Designing a minibinder against a DUF6193 family protein

The target is a DUF6193 family natural product biosynthesis protein from Streptomycetaceae.

Target sequence: MSDPLSQAWDFQLRAAADQDEYCRVPGRSWIPPILEDLVLAARNTPLSRYYPFTSHASLRFSTGPRWWLGDGEVLAHAIALVPEGHYLVHTQASPDRPPTVELETASAEEALARLAELASSSS

Starting binder sequence: SRRKEIRFAYLDRLQALLKKSLEQLRAAKSPEERAKVRKSFAKQVDEIADAAAEEAPDDPAFVEQIYQRQFSPDLQPLLEILSAR

Here is the predicted structure of the unmutated complex.
Amino acid sequence: MSDPLSQAWDFQLRAAADQDEYCRVPGRSWIPPILEDLVLAARNTPLSRYYPFTSHASLRFSTGPRWWLGDGEVLAHAIALVPEGHYLVHTQASPDRPPTVELETASAEEALARLAELASSSS
Amino acid sequence: SRRKEIRFAYLDRLQALLKKSLEQLRAAKSPEERAKVRKSFAKQVDEIADAAAEEAPDDPAFVEQIYQRQFSPDLQPLLEILSAR
Repeated sequence: MSDPLSQAWDFQLRAAADQDEYCRVPGRSWIPPILEDLVLAARNTPLSRYYPFTSHASLRFSTGPRWWLGDGEVLAHAIALVPEGHYLVHTQASPDRPPTVELETASAEEALARLAELASSSS
Repeated sequence: SRRKEIRFAYLDRLQALLKKSLEQLRAAKSPEERAKVRKSFAKQVDEIADAAAEEAPDDPAFVEQIYQRQFSPDLQPLLEILSAR
């Protein structure tokens, strides 16, 4: 039996690949098909200790496997995919406040390093 | 396959909603108008999620993705960021 964290990463890699396949169909989506590469890269960072999930044009993380059922909390920091093919690191400290852009970059490695930095200082 | 067709149809509906909501946010002239767009968006995400979950009851992986998207806060902040660009 593989552990729940490893299962969550395997699941989200498959989900990202499915979305990238969808996004590669001409005219179907403005979202660039770069999500699987981002999730693969994230698994090789300190973010690998969190439960990943992909939501439309974003990669997000939680401290538990089923945060929508109260098992864990979603981190305030996320990486969004933008139409230019860039990664946009952003933070929303509370739902009542507007999000802030922390970094926009063409580099998945740079975006993930920034996110890991933010997640570390929040804990 | 039929599972892929169902997943793509769901994504088509979400993509259409995202595009419409971005246009509405860019056209909004007040915080009140933007709040109405966000509320309508959230309601329509719920409707799309309910319909998709009903169509694919034997695909637990897909249902899990629907819940993650339905309850995720990421769409609202993403819409706010993209509409300002």

Nothing here was measured: every structure and every effect on binding is a model's prediction.

1. Q: What happens with valine in place of the binder's Leu11, aspartate in place of Glu64 and threonine in place of Gln65? These lie against the target's Tyr22, Trp68, and Phe11 and Ala15, respectively. A: The candidate is a poorer predicted binder. Val11 adds the target's His56 but loses a backbone hydrogen bond to Tyr22, Asp64 keeps Trp68, and Thr65 no longer reaches Ala15. Shorter side chains may fit less snugly, though no single swap can be blamed.

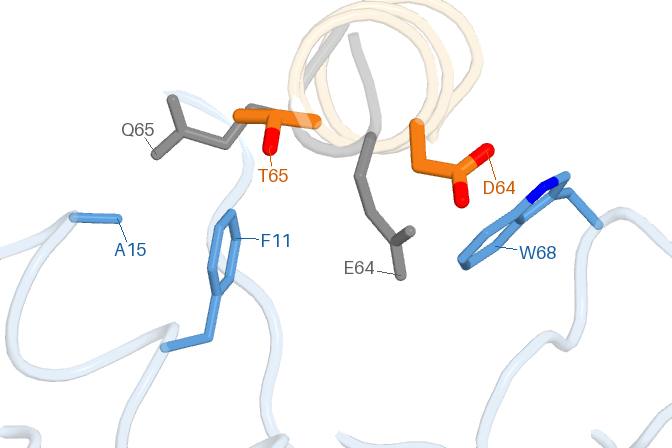
The swaps at Gln65 and Glu64 beside the target's Phe11, Ala15 and Trp68, with old side chains gray, new ones orange and target residues blue. Dashes in these pictures mark polar contacts in a single prediction; the description keeps to bonds found in a majority of the models.

2. Q: How about alanine in place of the binder's Gln15 and serine in place of Ala61? Gln15 hydrogen-bonds to the target's Ser29 and touches Trp30, while Ala61 rests on its Phe11. A: Computed binding goes down sharply. The model cannot place this binder reliably, so new contacts are unknown. Removing a hydrogen-bonding group and setting a hydroxyl beside an aromatic ring could each contribute.

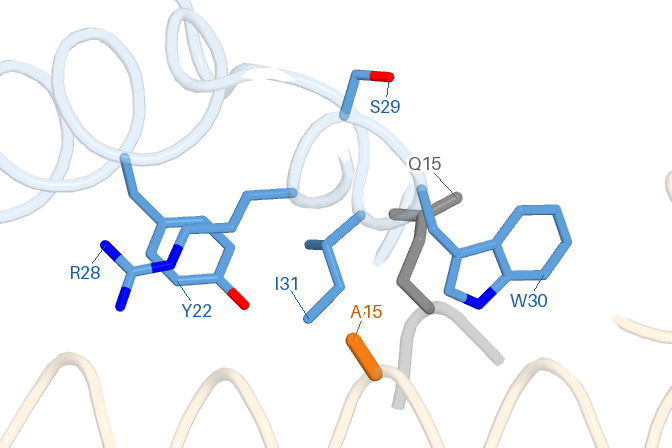
Alanine in place of Gln15, with the target's Ser29, Trp30 and nearby residues.

3. Q: What about glycine in place of the binder's Gln70 and glutamate in place of Gln76? Neither glutamine, in helices 3 and 4 respectively, touches the target consistently. A: The modelled interaction gets stronger, and this becomes the incumbent. Gly70 only grazes the target's His56, and Glu76 skims the loop around Arg97. The binder shifts, bringing its Leu18, Lys19 and Leu22 onto the target's Trp30. That repositioning may matter more than either new residue's own contacts.

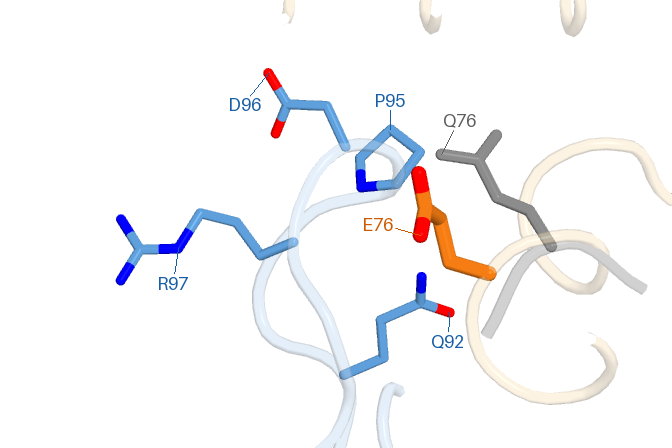
Glutamate in place of Gln76, near the target's Gln92, Pro95, Asp96 and Arg97.

4. Q: What does methionine do in place of the binder's Leu18, which sits in helix 1 against the target's Trp30, Ile31 and His56? A: The candidate is predicted to bind more weakly. Met18 keeps only His56, and the binder's Lys19 and Leu22 also leave Trp30. Branched leucine probably fills this spot better than a flexible, unbranched chain.

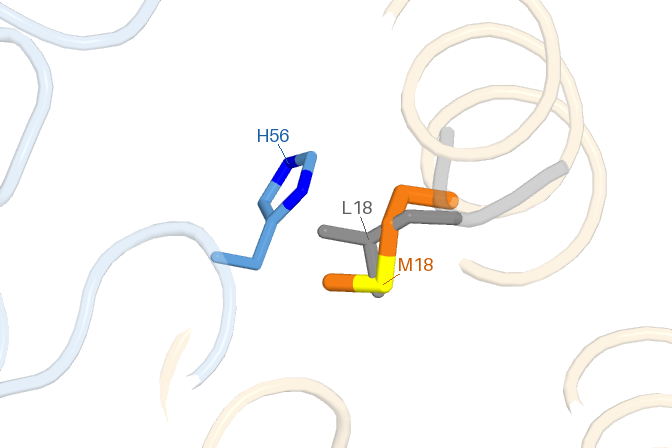
Methionine in place of Leu18 beside the target's His56, with the old binder overlaid on the new pose.

5. Q: How does the binder fare with glutamine in place of both Arg69 and Glu80? Arg69 hydrogen-bonds to the target's Gln19 and has a backbone hydrogen bond with His56; Glu80 touches Pro99. A: The pair is predicted to destabilize the complex greatly. Gln69 trades those bonds for one to the target's Thr54, while Gln80 stays on Pro99. Losing arginine's reach is a plausible cause, although the swaps are not separated.

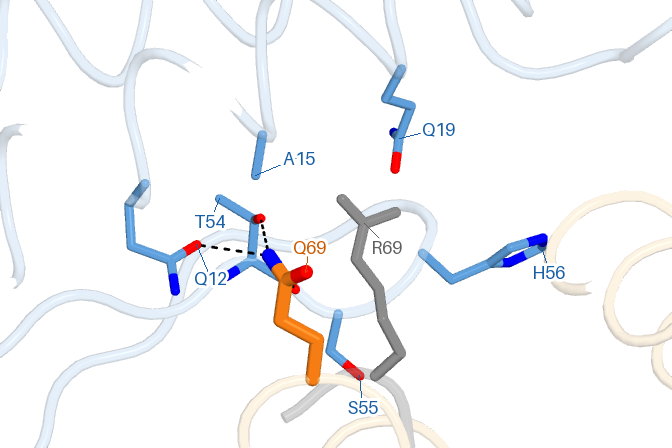
Glutamine in place of Arg69, with the target's Gln19, Thr54 and His56.

6. Q: And histidine in place of Arg85? The binder's last residue forms salt bridges with the target's Glu84 and Glu104 and lies along Val82 and Pro83. A: Computed binding goes down. His85 preserves the packing and hydrogen-bonds to Glu84, but both salt bridges disappear. Shorter and mostly uncharged, histidine seems a poor substitute between these acidic residues.

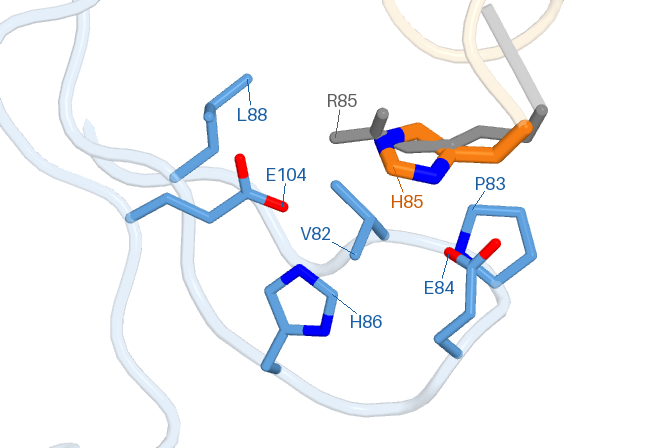
Histidine in place of Arg85, near the target's Val82, Pro83, Glu84 and Glu104.

7. Q: What follows from glycine in place of the binder's Arg7 and alanine in place of Leu18? Arg7 pairs with the target's Asp18, and Leu18 contacts Trp30, Ile31 and His56. A: The modelled interaction gets weaker. The binder shifts, Gly7 has no lasting contact, and Ala18 scarcely reaches Trp30. The lost salt bridge, reduced nonpolar bulk and glycine's tendency to loosen a helix may all play a part.

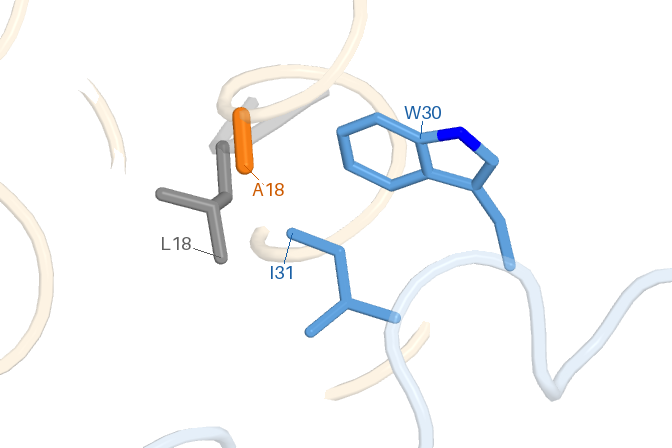
Alanine in place of Leu18 by the target's Trp30 and Ile31, with the old binder overlaid on the new pose.

8. Q: What comes of leucine in place of the binder's Pro77, which lies in helix 4 against the target's His90, Gln92 and Pro99? A: This is a better predicted binder and the new incumbent. Leu77 keeps His90 and Pro99. Elsewhere, the binder's Phe41 meets the target's His56 and its Glu64 pairs with Arg66, although helix 1 loses contacts with Trp30. Leucine offers a larger nonpolar surface and restores the backbone NH that proline lacks, which may steady the helix.

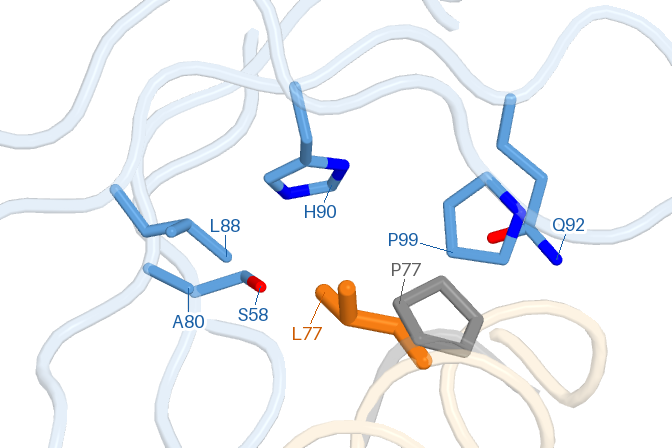
Leucine in place of Pro77, among the target's Ala80, Leu88, His90, Gln92 and Pro99.

9. Q: What is the effect of isoleucine in place of the binder's Phe8 and tryptophan in place of Asp74? Phe8 rests on the target's Glu21 and Tyr22; Asp74 hydrogen-bonds to Ser55 and forms a salt bridge with Arg60. A: The candidate is predicted to bind far more weakly, and no reliable docking arrangement emerges. Tryptophan cannot supply aspartate's charge and isoleucine lacks phenylalanine's flat face, so either could be responsible.

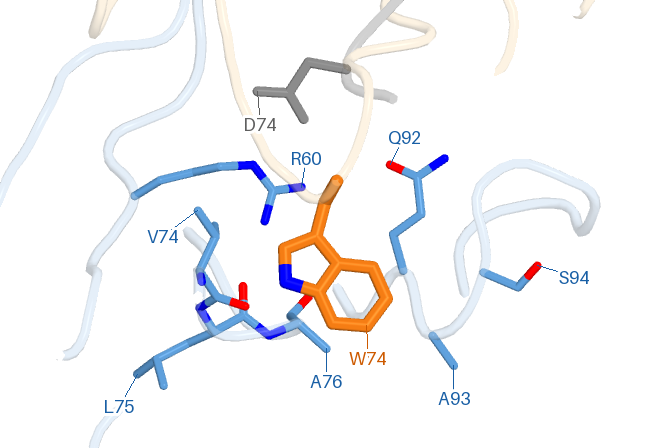
Tryptophan in place of Asp74 near the target's Arg60 and Gln92, with the variant overlaid on the earlier design's pose.

10. Q: What about phenylalanine in place of the binder's Leu11, valine in place of Phe62 and tyrosine in place of Asp74? Leu11 touches the target's Tyr22, Phe62 brushes its Phe11, and Asp74 bonds to Ser55 and Arg60. A: The modelled interaction gets much weaker. The new Phe11 stays on Tyr22, and Val62 makes no consistent contact. Tyr74 lies against Arg60 and Gln92 without aspartate's polar bonds. Together with candidate 9, this suggests that position 74 needs its small acidic group, though neither isolates it.

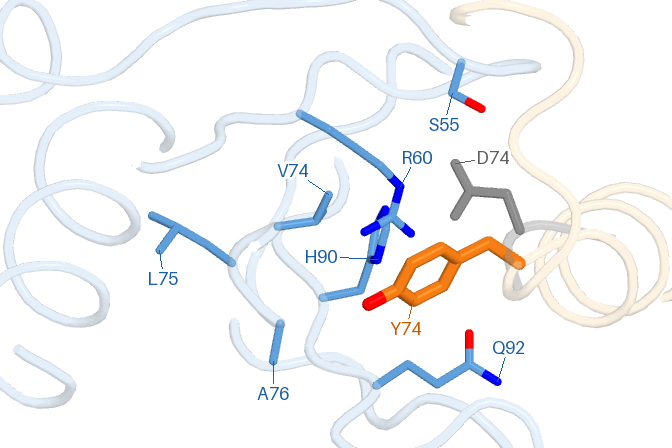
Tyrosine in place of Asp74, with the target's Ser55, Arg60 and Gln92.

11. Q: How do methionine in place of the binder's Gln68 and asparagine in place of Arg85 fare? Gln68 sits against the target's Phe53 and Trp68, while Arg85 bridges Glu84 and Glu104. A: Computed binding drops steeply. Met68 keeps both aromatic neighbors and adds the target's Phe11, but Asn85 hardly reaches Glu84. As in candidate 6, the lost terminal salt bridges are a likely cost; methionine's share is unknown.

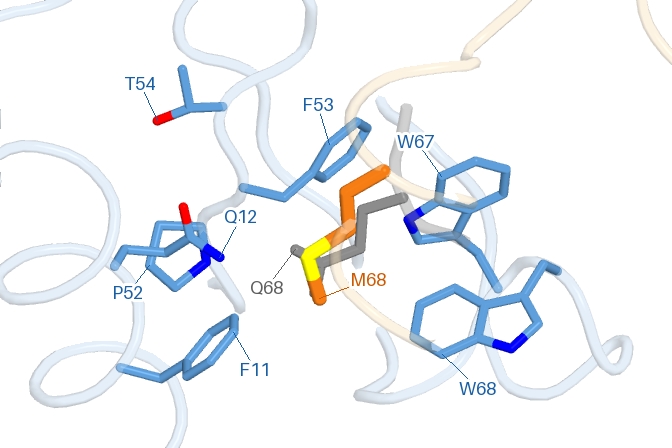
Methionine in place of Gln68, among the target's Phe11, Phe53, Trp67 and Trp68.

12. Q: What happens with phenylalanine in place of the binder's Leu11 and tyrosine in place of both Phe41 and Phe71? Leu11 contacts the target's Tyr22, Phe41 its His56, and the loop residue Phe71 its Arg60, Trp67 and Val74. A: The result is a poorer predicted binder. The new Phe11 keeps Tyr22, Tyr41 hydrogen-bonds to His56, and Tyr71 adds Phe53 and a backbone hydrogen bond with Ser55. The binder's Glu64 loses its salt bridge to the target's Arg66, but these mixed changes give no clear explanation.

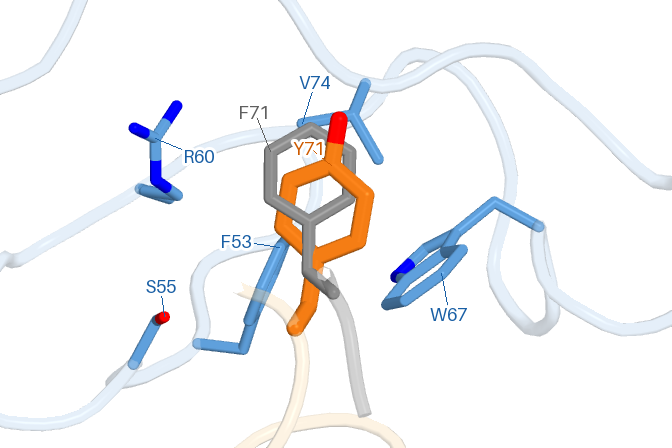
Tyrosine in place of Phe71, with the target's Phe53, Ser55, Arg60, Trp67 and Val74.

13. Q: What does arginine do in place of the binder's Glu76, which only skims the target's Gln92 and Pro95? A: This swap is predicted to destabilize the complex severely. Arg76 finds no lasting partner, and the binder's Arg38 loses its salt bridge to the target's Asp96. A positive charge near the target's Arg97 may disturb how that loop sits against the binder.

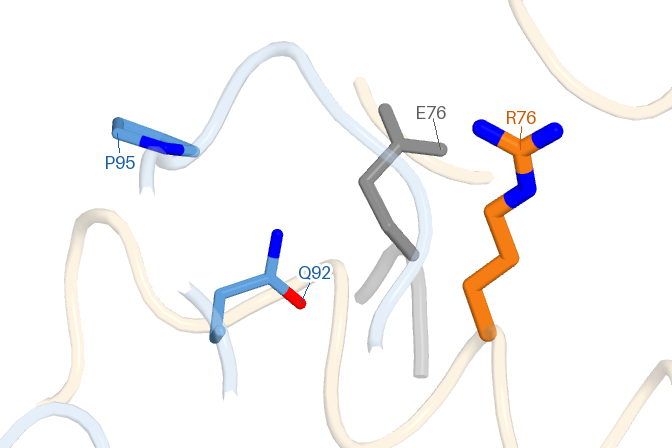
Arginine in place of Glu76, near the target's Gln92 and Pro95.

14. Q: What about tyrosine in place of the binder's Phe71, methionine in place of Glu76 and tyrosine in place of Glu80? Phe71 touches the target's Arg60, Trp67 and Val74, Glu76 grazes Gln92 and Pro95, and Glu80 now has no consistent contact. A: The candidate is predicted to bind more tightly and takes over as incumbent. Tyr71 adds the target's Phe53, Met76 lies along Asp96, Arg97 and Pro98, and Tyr80 covers Leu88, Pro99 and Val101. Two little-used positions now pack against the target, a plausible source of the gain. Tyr71 also appears in the weaker candidate 12, so its own value is uncertain.

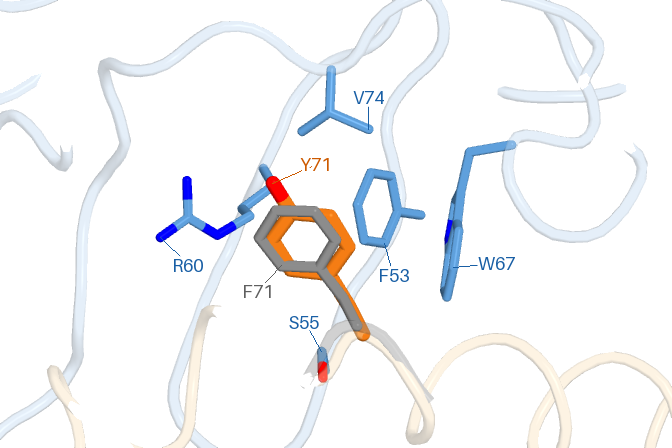
Tyrosine in place of Phe71, beside the target's Phe53, Arg60, Trp67 and Val74.

15. Q: What follows from tyrosine in place of the binder's Phe8, lysine in place of Leu11 and glutamine in place of Arg38? Phe8 contacts the target's Glu21, Tyr22, Val25 and Arg28, and Leu11 its Tyr22. Arg38, in helix 2, touches Pro95 and pairs with Asp96. A: The candidate is a much poorer predicted binder. Tyr8 and Lys11 both bond to the target's Asp18 and keep Tyr22, and Lys11 also hydrogen-bonds to Gln19. However, Tyr8 leaves Glu21, Val25 and Arg28, and Gln38 loses its hold. The new polar bonds apparently cannot offset the lost packing and salt bridge.

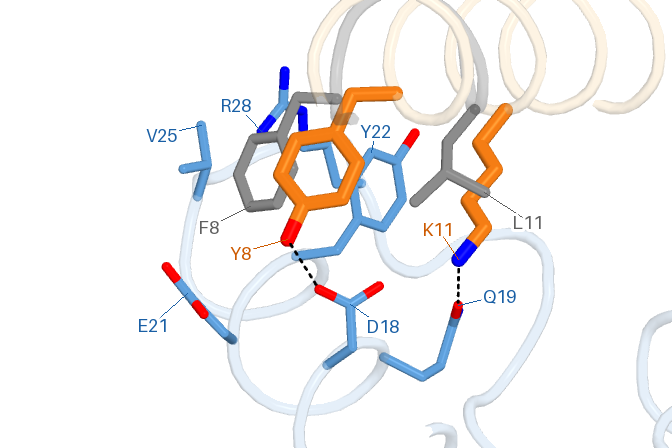
The swaps at Phe8 and Leu11, with the target's Asp18, Gln19, Glu21, Tyr22, Val25 and Arg28.

16. Q: How does the binder fare with tyrosine in place of Arg38 and methionine in place of Ile81? Arg38 engages the target's Pro95 and Asp96, and Ile81 nestles against Trp30, Val82 and Leu88. A: Computed binding goes down a long way. Tyr38 hydrogen-bonds to Pro95's backbone but cannot form the salt bridge. Met81 exchanges the target's Leu88 for Ala80, and the binder's Tyr80 also leaves Leu88. Either loss could matter.

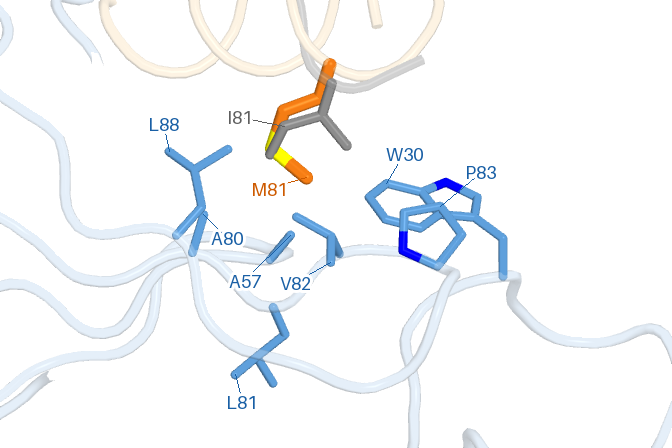
Methionine in place of Ile81, among the target's Trp30, Ala80, Val82 and Leu88.

Candidate 14 is the best overall and a far better predicted binder than the start. It carries Gly70, Tyr71, Met76, Leu77 and Tyr80.

Final binder sequence: SRRKEIRFAYLDRLQALLKKSLEQLRAAKSPEERAKVRKSFAKQVDEIADAAAEEAPDDPAFVEQIYQRGYSPDLMLLLYILSAR

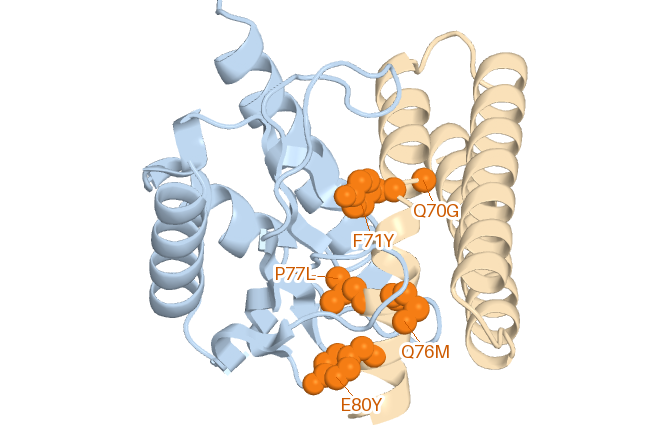
The whole final complex, with the target pale blue, the binder pale orange and side chains that differ from the start as orange spheres.

For this target, the predictions favor nonpolar and aromatic side chains along the binder's helix 4. Met76, Leu77, Tyr80 and Ile81 cover the target's Leu88, His90 and the loop around Pro99, while the binder's Leu78 and Leu82 meet Trp30. Just before that helix, an aromatic ring at position 71 sits against the target's Trp67. In helix 1, the predictions favor Phe8 and Leu11 against the target's Tyr22, Gln15 by Ser29, and Leu18 by His56.

They also favor matched charges around that packing: the binder's Arg7 with the target's Asp18, Arg38 with Asp96, Asp74 with Arg60, and Arg85 with Glu84 and Glu104. The binder's Arg69 supplies a long hydrogen-bond donor for the target's Gln19.

The swaps most clearly disfavored, because each is tried alone, are arginine at binder position 76, methionine at 18 and histidine at 85. Combined swaps also argue, less firmly, against aromatic rings at 11 and 74, against removing the arginines at 7, 38 and 69, and against giving up existing packing for extra hydrogen bonds.